Q: How does a small binder cover a helical surface where leucines and alanines lie among charged and polar side chains? That is the problem posed by this DUF3077 domain-containing protein from Pseudomonadaceae.

The target sequence: MQTTLGLSPLRKSPNIDFTPLPPSSQPYRDVLFVNARAPSAHLFEAANQRMTALADLLRILESGSGGALAQETARLASALGLLLADAQALHEAAYLRSCEEERTASCQRAPDAISPSEAPA

The starting 88-residue minibinder: GVTVEEEETDKELRITLRFPGKKEGRDLIFDLIFTPNPEKPDTTDVTIYLEIAGQRFELLKIEGVKNSKLKYAKEMLSENLKALLSAN

Co-folded model of the target and the binder:
């Protein structure tokens, strides 16, 4: 069951589901991935890390001490866009994962109505 | 602080977040624009612009957000930006 060297099964295991980050985050779909099966708390934390970096960069703009705005702002906007794209993707993954986690918790509290006591139908 | 304006028309919902800059003309203005997709009526396109010093940049475009997720996406984007930039 443990992952094997070099096989793509690392992307799809019970606790691992690597899905590509969206085109806003990367020009090609095969470089950056999010583990959609990570705990939702971990996904939220990763998203928050990106948002914190975004806030730090925006404080540079807010300080108003930089002189040249057009070129510097365009380069900064590109970096801000990447951080925001990543944060949005991670937040969405976290939200979807939290819904799955809540659904699983509800099923564990449910009676054996779904239990395959039952195989025969 | 942060100034928030919402305008909703038949064609779009626009949320504008304005963060005062420390100097005149350096306010950070984010426009979050939600446009229904006419080809996929259950979905909405989200576009985010940053404006500063008269220059406007597209930061992010997310196409085809399902309308069932739209309230969450709207709140997550606008609240995260507000919280980030309101911290002292």
């Amino acid at each position: 069951m443990q992952t094997t060297l070099g096989l793509s099964p690392l992307r799809k295991s019970p606790n691992i589901d690597f899905t590509p980050l969206p085109p806003s985050s990367q020009p090609y779909r095969d470089v950056l991935f999010v583990n959609a099966r990570a705990p939702s708390a971990h996904l939220f934390e990763a998203a928050n890390q990106r948002m914190t970096a975004l806030a730090d960069l925006l404080r540079i703009l807010e300080s108003g001490s930089g002189g040249a705005l057009a070129q510097e702002t365009a380069r900064l906007a590109s970096a801000l866009g990447l951080l925001l794209a990543d944060a949005q993707a991670l937040h969405e993954a976290a939200y979807l994962r939290s819904c799955e986690e809540e659904r699983t918790a509800s099923c564990q509290r449910a009676p054996d109505a779904i239990s395959p006591s039952e195989a025969p139908a | 602080g942060v100034t928030v304006e919402e305008e909703e028309t038949d064609k779009e919902l626009r949320i504008t977040l304005r963060f005062p800059g420390k100097k005149e003309g350096r306010d950070l203005i984010f426009d979050l624009i939600f446009t229904p997709n006419p080809e996929k009526p259950d979905t909405t396109d989200v576009t985010i612009y940053l404006e500063i010093a008269g220059q406007r940049f597209e930061l992010l475009k997310i196409e085809g957000v399902k309308n069932s997720k739209l309230k969450y996406a709207k709140e997550m984007l606008s609240e995260n930006l507000k919280a980030l930039l309101s911290a002292n």

A: It has to bury nonpolar surface without stranding polar groups. The structures and binding effects here, however plausible, are computed rather than measured.

Q: What does L59V+K69L+L84G do to the binder?

A: Leu59, on strand 5, touches target Ala77 and Gly81. In the binder's helix, Lys69 pairs with target Glu92, and Leu84 meets target Met51 and Ala55. The mutant ranks worse than the start, with no reliable pose. Lost packing and a lost charge may both contribute.

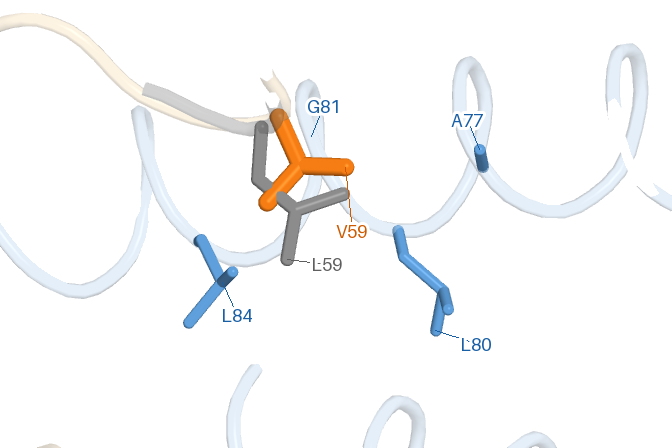
L59V, old side chain gray and new orange, beside target Ala77, Leu80, Gly81 and Leu84 in blue. These views use one predicted model apiece and draw its polar contacts as dashes; the text counts only contacts that most of the models share.

Q: And K69R+L77F?

A: Lys69 has that salt bridge, while helix residue Leu77 rests against target Gln88. This comes out ahead in the prediction and becomes the running best. Arg69 keeps the bridge and Phe77 also reaches target Leu84, which may help, though neither mutation is isolated.

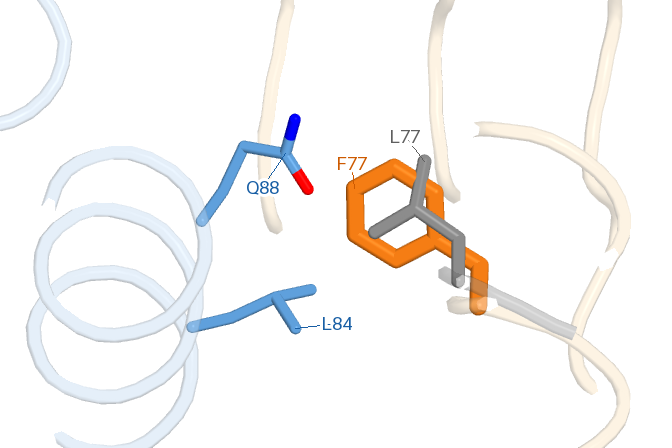
L77F beside target Leu84 and Gln88.

Q: What about I52E+L59N?

A: Ile52, on strand 4, touches target Leu61, and Leu59 covers target Ala77, Gly81 and Leu84. The mutant ranks far lower and cannot be placed confidently. Polar groups probably suit these nonpolar patches poorly.

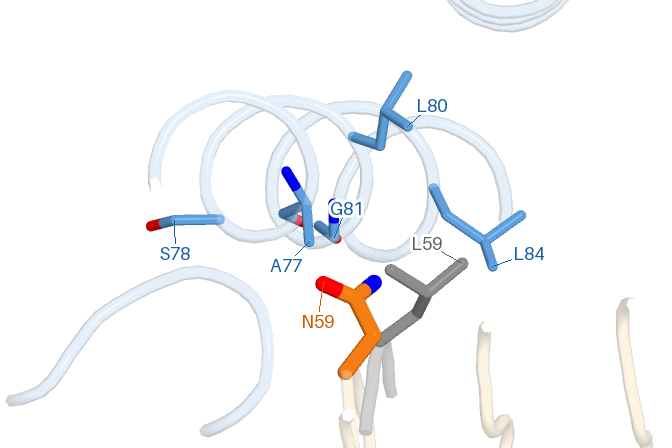
L59N laid onto the earlier pose, near target Ala77, Gly81 and Leu84.

Q: How does F57N fare?

A: Phe57, on strand 5, lies across target Thr73, Ala74 and Ala77. The mutation is predicted to be tolerated, ranking about level, but is not kept. Asn57 still touches both alanines, suggesting the ring is dispensable.

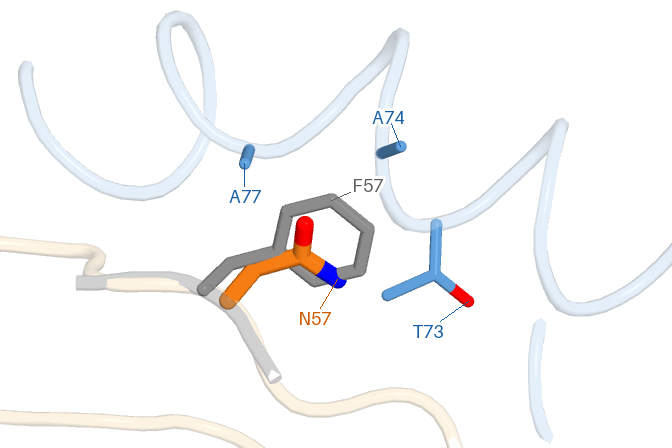
F57N against target Thr73, Ala74 and Ala77.

Q: And L84V?

A: Binder Leu84 contacts target Met51 and Ala55, and its backbone hydrogen-bonds to target Arg59. The modelled interface improves, so valine stays. It retains both packing partners without that bond, while binder Leu59 loses target Gly81 and Leu84. These contacts do not explain the gain.

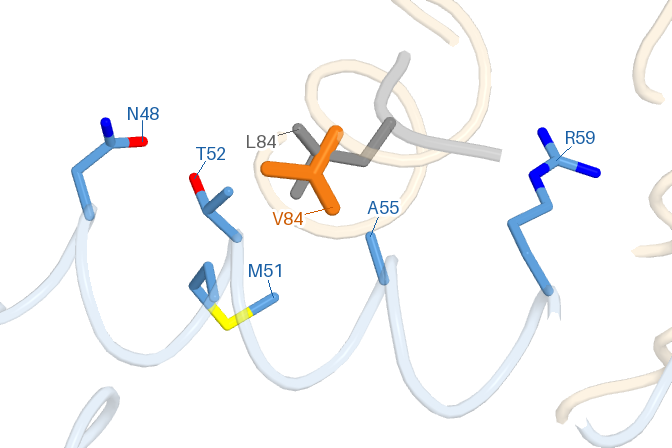
L84V near target Met51, Ala55 and Arg59.

Q: What happens with R69K+L81G?

A: Arg69 bridges to target Glu92, and helix residue Leu81 touches target Met51. The pair comes out far behind in the prediction, without a dependable pose. Lysine makes the same bridge in the starting design, so suspicion falls on glycine, which removes packing and can loosen a helix.

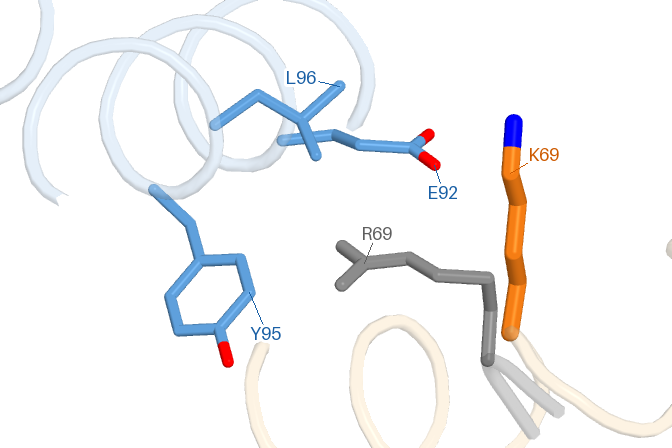
R69K overlaid on the earlier pose, with target Glu92, Tyr95 and Leu96.

Q: And with K61Y+M76Q?

A: Lys61, on strand 5, grazes target Ser24, while helix residue Met76 lies against target Gln88 and His91. The mutant ranks lower. Tyr61 stays marginal, Gln76 hydrogen-bonds to target His91 but leaves Gln88, and binder Leu81 loses target Met51. The new bond perhaps cannot repay the lost packing.

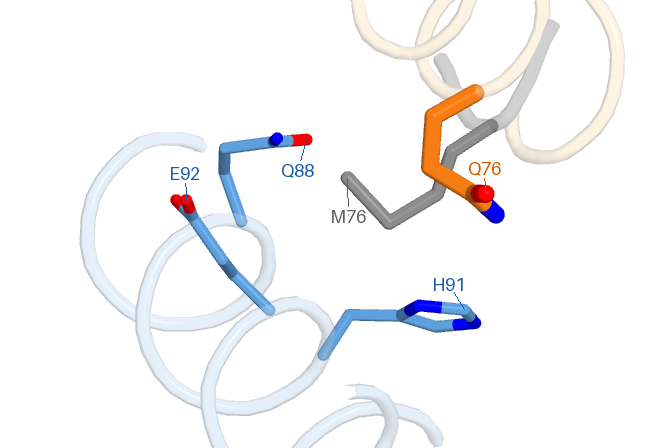
M76Q beside target Gln88, His91 and Glu92.

Q: What does F30L change?

A: Phe30, on strand 3, presses against target Leu58. The modelled interface deteriorates. Leu30 hardly reaches that leucine, so despite contacts gained elsewhere, the ring's reach seems to matter.

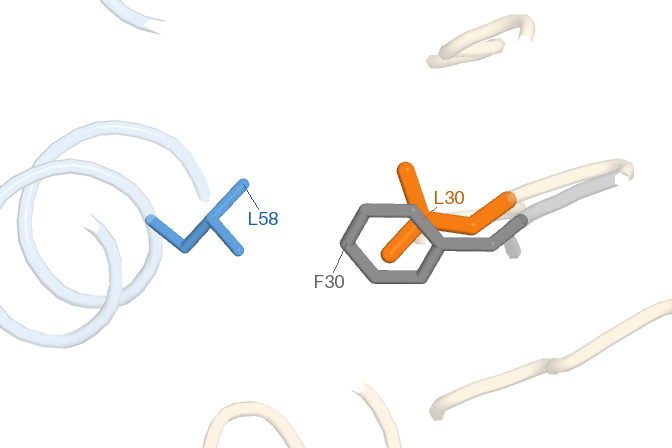
F30L facing target Leu58.

Q: How about F19K?

A: Phe19, on strand 2, has no consistent target contact. The mutation is predicted to be advantageous and is carried forward. Lys19 forms a salt bridge with target Glu62, a plausible cause, although other contacts change too: binder Val84, for instance, trades target Met51 for Leu54.

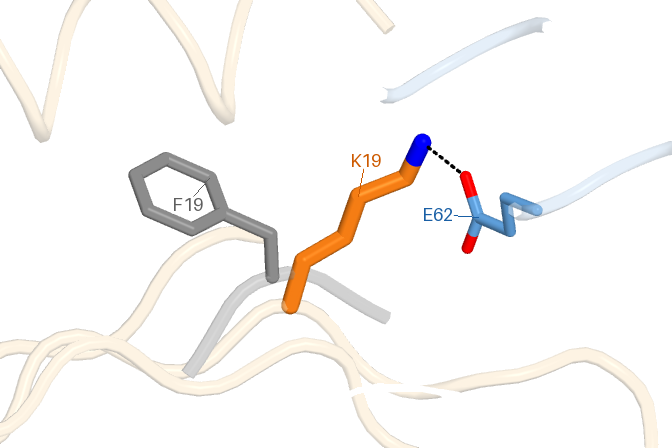
F19K near target Glu62.

Q: And L50M?

A: Leu50, on strand 4, sits against target Leu58. This mutant ranks far worse. Met50 meets target Ala77 and Leu80 instead, suggesting, as with F30L, that uncovering target Leu58 is costly.

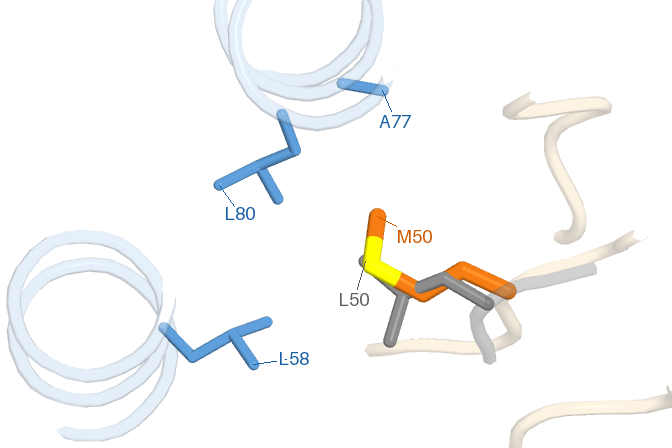
L50M among target Leu58, Ala77 and Leu80.

Q: What comes of F77N+N88Q?

A: Phe77 touches target Leu84 and Gln88, and the binder's terminal Asn88 touches target Arg59. The pair ranks higher and becomes the running best. Asn77 hydrogen-bonds to target Gln88. Binder Gln88 bonds to the backbone of target Ala55 and Arg59 and lies against Leu58 and Arg59. These gains apparently outweigh losing the binder's Lys19 salt bridge.

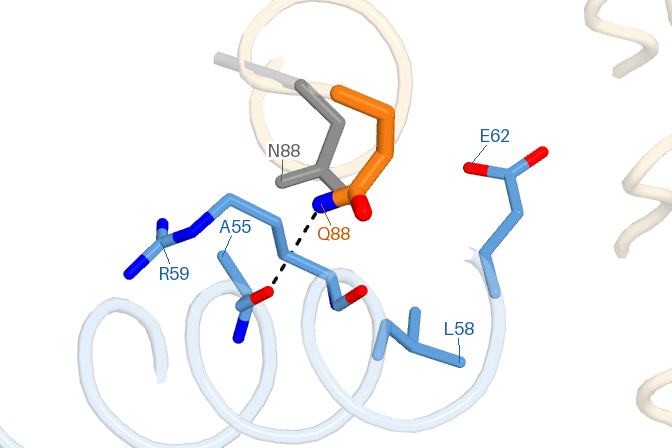
N88Q with target Ala55, Leu58, Arg59 and Glu62.

Q: And L59P+Y72I?

A: Leu59 now contacts target Ala77 and Leu84. Helix residue Tyr72 leans on target Tyr95 and bonds to the backbone of target His91. The combination is predicted to be severely damaging, and no trustworthy pose emerges. Proline may disrupt the strand, while isoleucine lacks tyrosine's ring and hydroxyl.

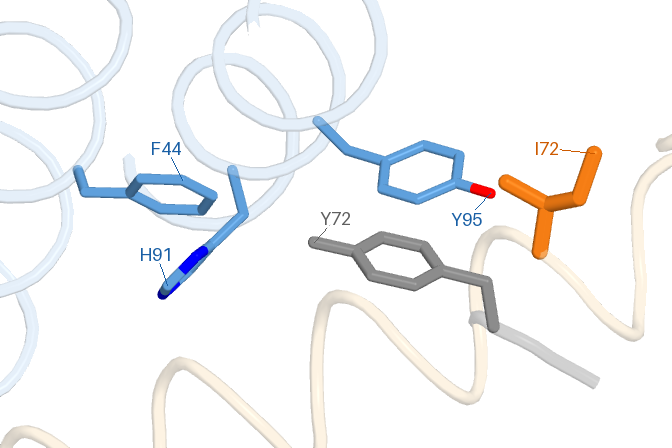
Y72I placed on the earlier pose, near target Phe44, His91 and Tyr95.

Q: What about R69P+M76L?

A: Arg69 pairs with target Glu92 and touches target Leu96, while Met76 contacts target His91. The modelled interface deteriorates sharply. Leu76 keeps its partner, but Pro69 has no stable contact and the pose shifts. The likelier culprit is proline, which removes the charge and may distort the helix.

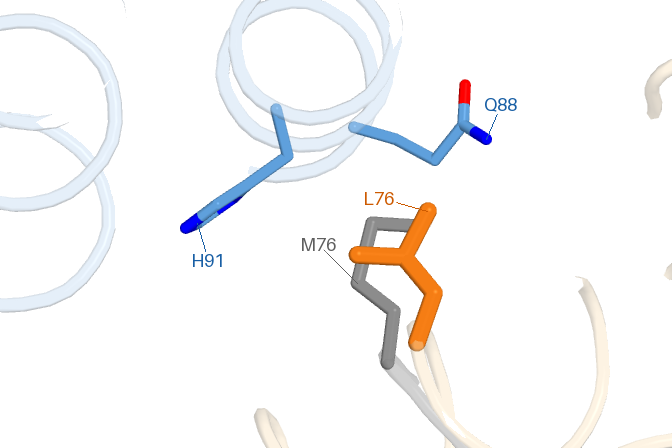
M76L beside target Gln88 and His91.

Q: How does N77F do alone?

A: Asn77 touches and hydrogen-bonds to target Gln88. Restoring phenylalanine ranks worse. The ring regains target Leu84 but forfeits the bond, which seems the more valuable contact in this setting.

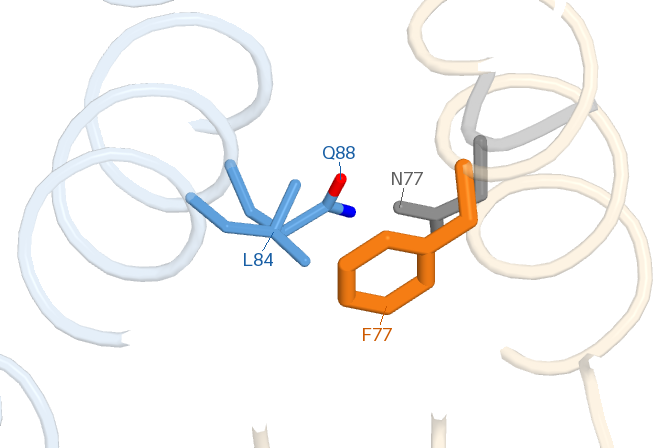
N77F next to target Leu84 and Gln88.

Q: And A73Y+N77F+N80Y?

A: Along the binder's helix, Ala73 has no lasting contact, Asn77 bonds to target Gln88, and Asn80 touches target Met51 and bonds to target His91. The mutant ranks better, and all three are kept. Tyr73 packs against and hydrogen-bonds to target Gln88 and Glu92, Phe77 reaches target Leu84, and Tyr80 bonds to target Asn48 while covering Met51 and His91. Tyr73 may take over the polar role of Asn77, making phenylalanine affordable, but individual credit is uncertain.

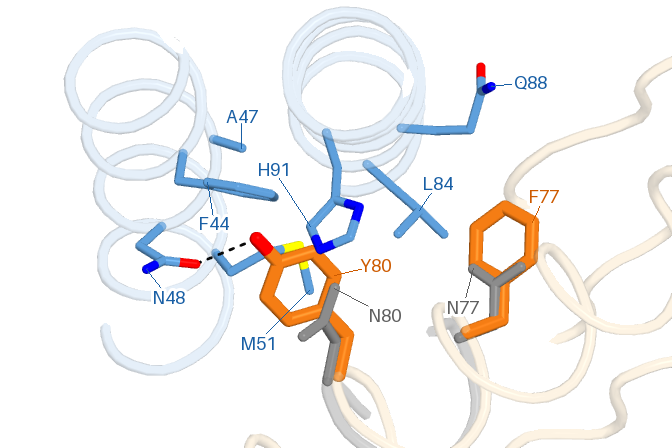
N80Y and N77F with target Asn48, Met51, Leu84, Gln88 and His91.

Q: What does Y73N+F77V do?

A: Tyr73 engages target Gln88 and Glu92, and Phe77 covers target Leu84 and Gln88. The mutant comes out behind in the prediction. Asn73 keeps the hydrogen bonds without the packing, and Val77 only brushes target Gln88. Although binder Lys19 regains its bridge, polar contacts apparently cannot replace the buried rings.

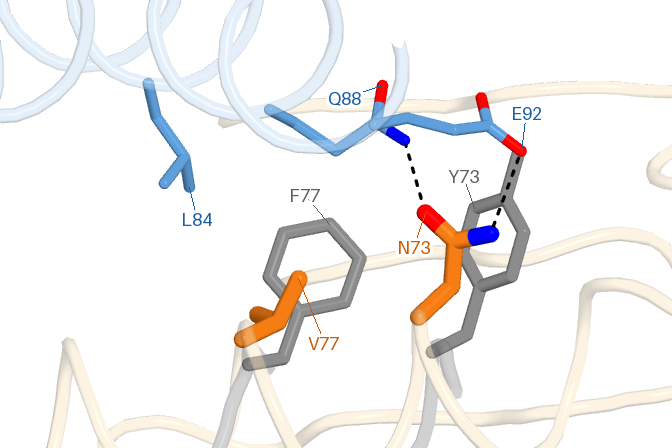
Y73N and F77V near target Leu84, Gln88 and Glu92.

Q: Which design is best overall?

A: The one carrying F19K+K69R+A73Y+L77F+N80Y+L84V+N88Q, which ranks far higher than the start and has a confidently predicted interface.

Its sequence: GVTVEEEETDKELRITLRKPGKKEGRDLIFDLIFTPNPEKPDTTDVTIYLEIAGQRFELLKIEGVKNSRLKYYKEMFSEYLKAVLSAQ

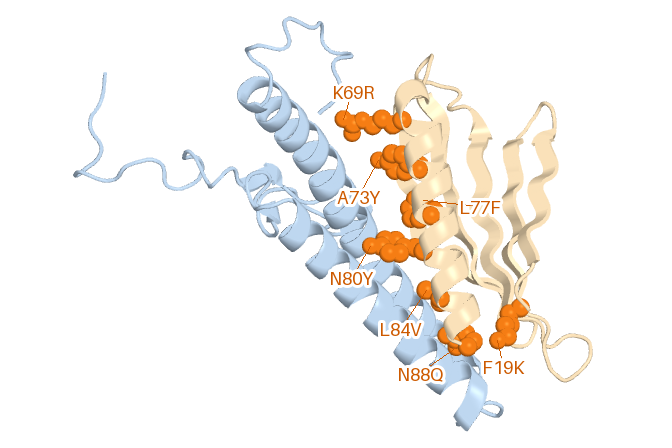
The final complex, target pale blue and binder pale orange, with side chains that differ from the start as orange spheres.

Q: So what does this target want from a binder?

A: The predictions favor nonpolar strand residues over its nonpolar patches: Phe30 and Leu50 on target Leu58, Ile52 on target Leu61, and Leu59 across target Ala77, Gly81 and Leu84. Binder position 57 is more forgiving.

Along the binder's helix, they favor a positive residue at 69 facing target Glu92, and tyrosines at 72, 73 and 80 that both pack and hydrogen-bond around target Asn48, Gln88, His91 and Glu92. Binder position 77 depends on its neighbors: asparagine ranks higher before Tyr73 and Tyr80 arrive, while the best design combines them with phenylalanine. Valine at 84, glutamine at 88 and lysine at 19 complete the favored binder, although the lysine's salt bridge comes and goes.

The predictions disfavor uncovering target Leu58 and, judging from combined mutations, putting polar groups on the nonpolar patches or glycine or proline in the binder's contacting helix and strands.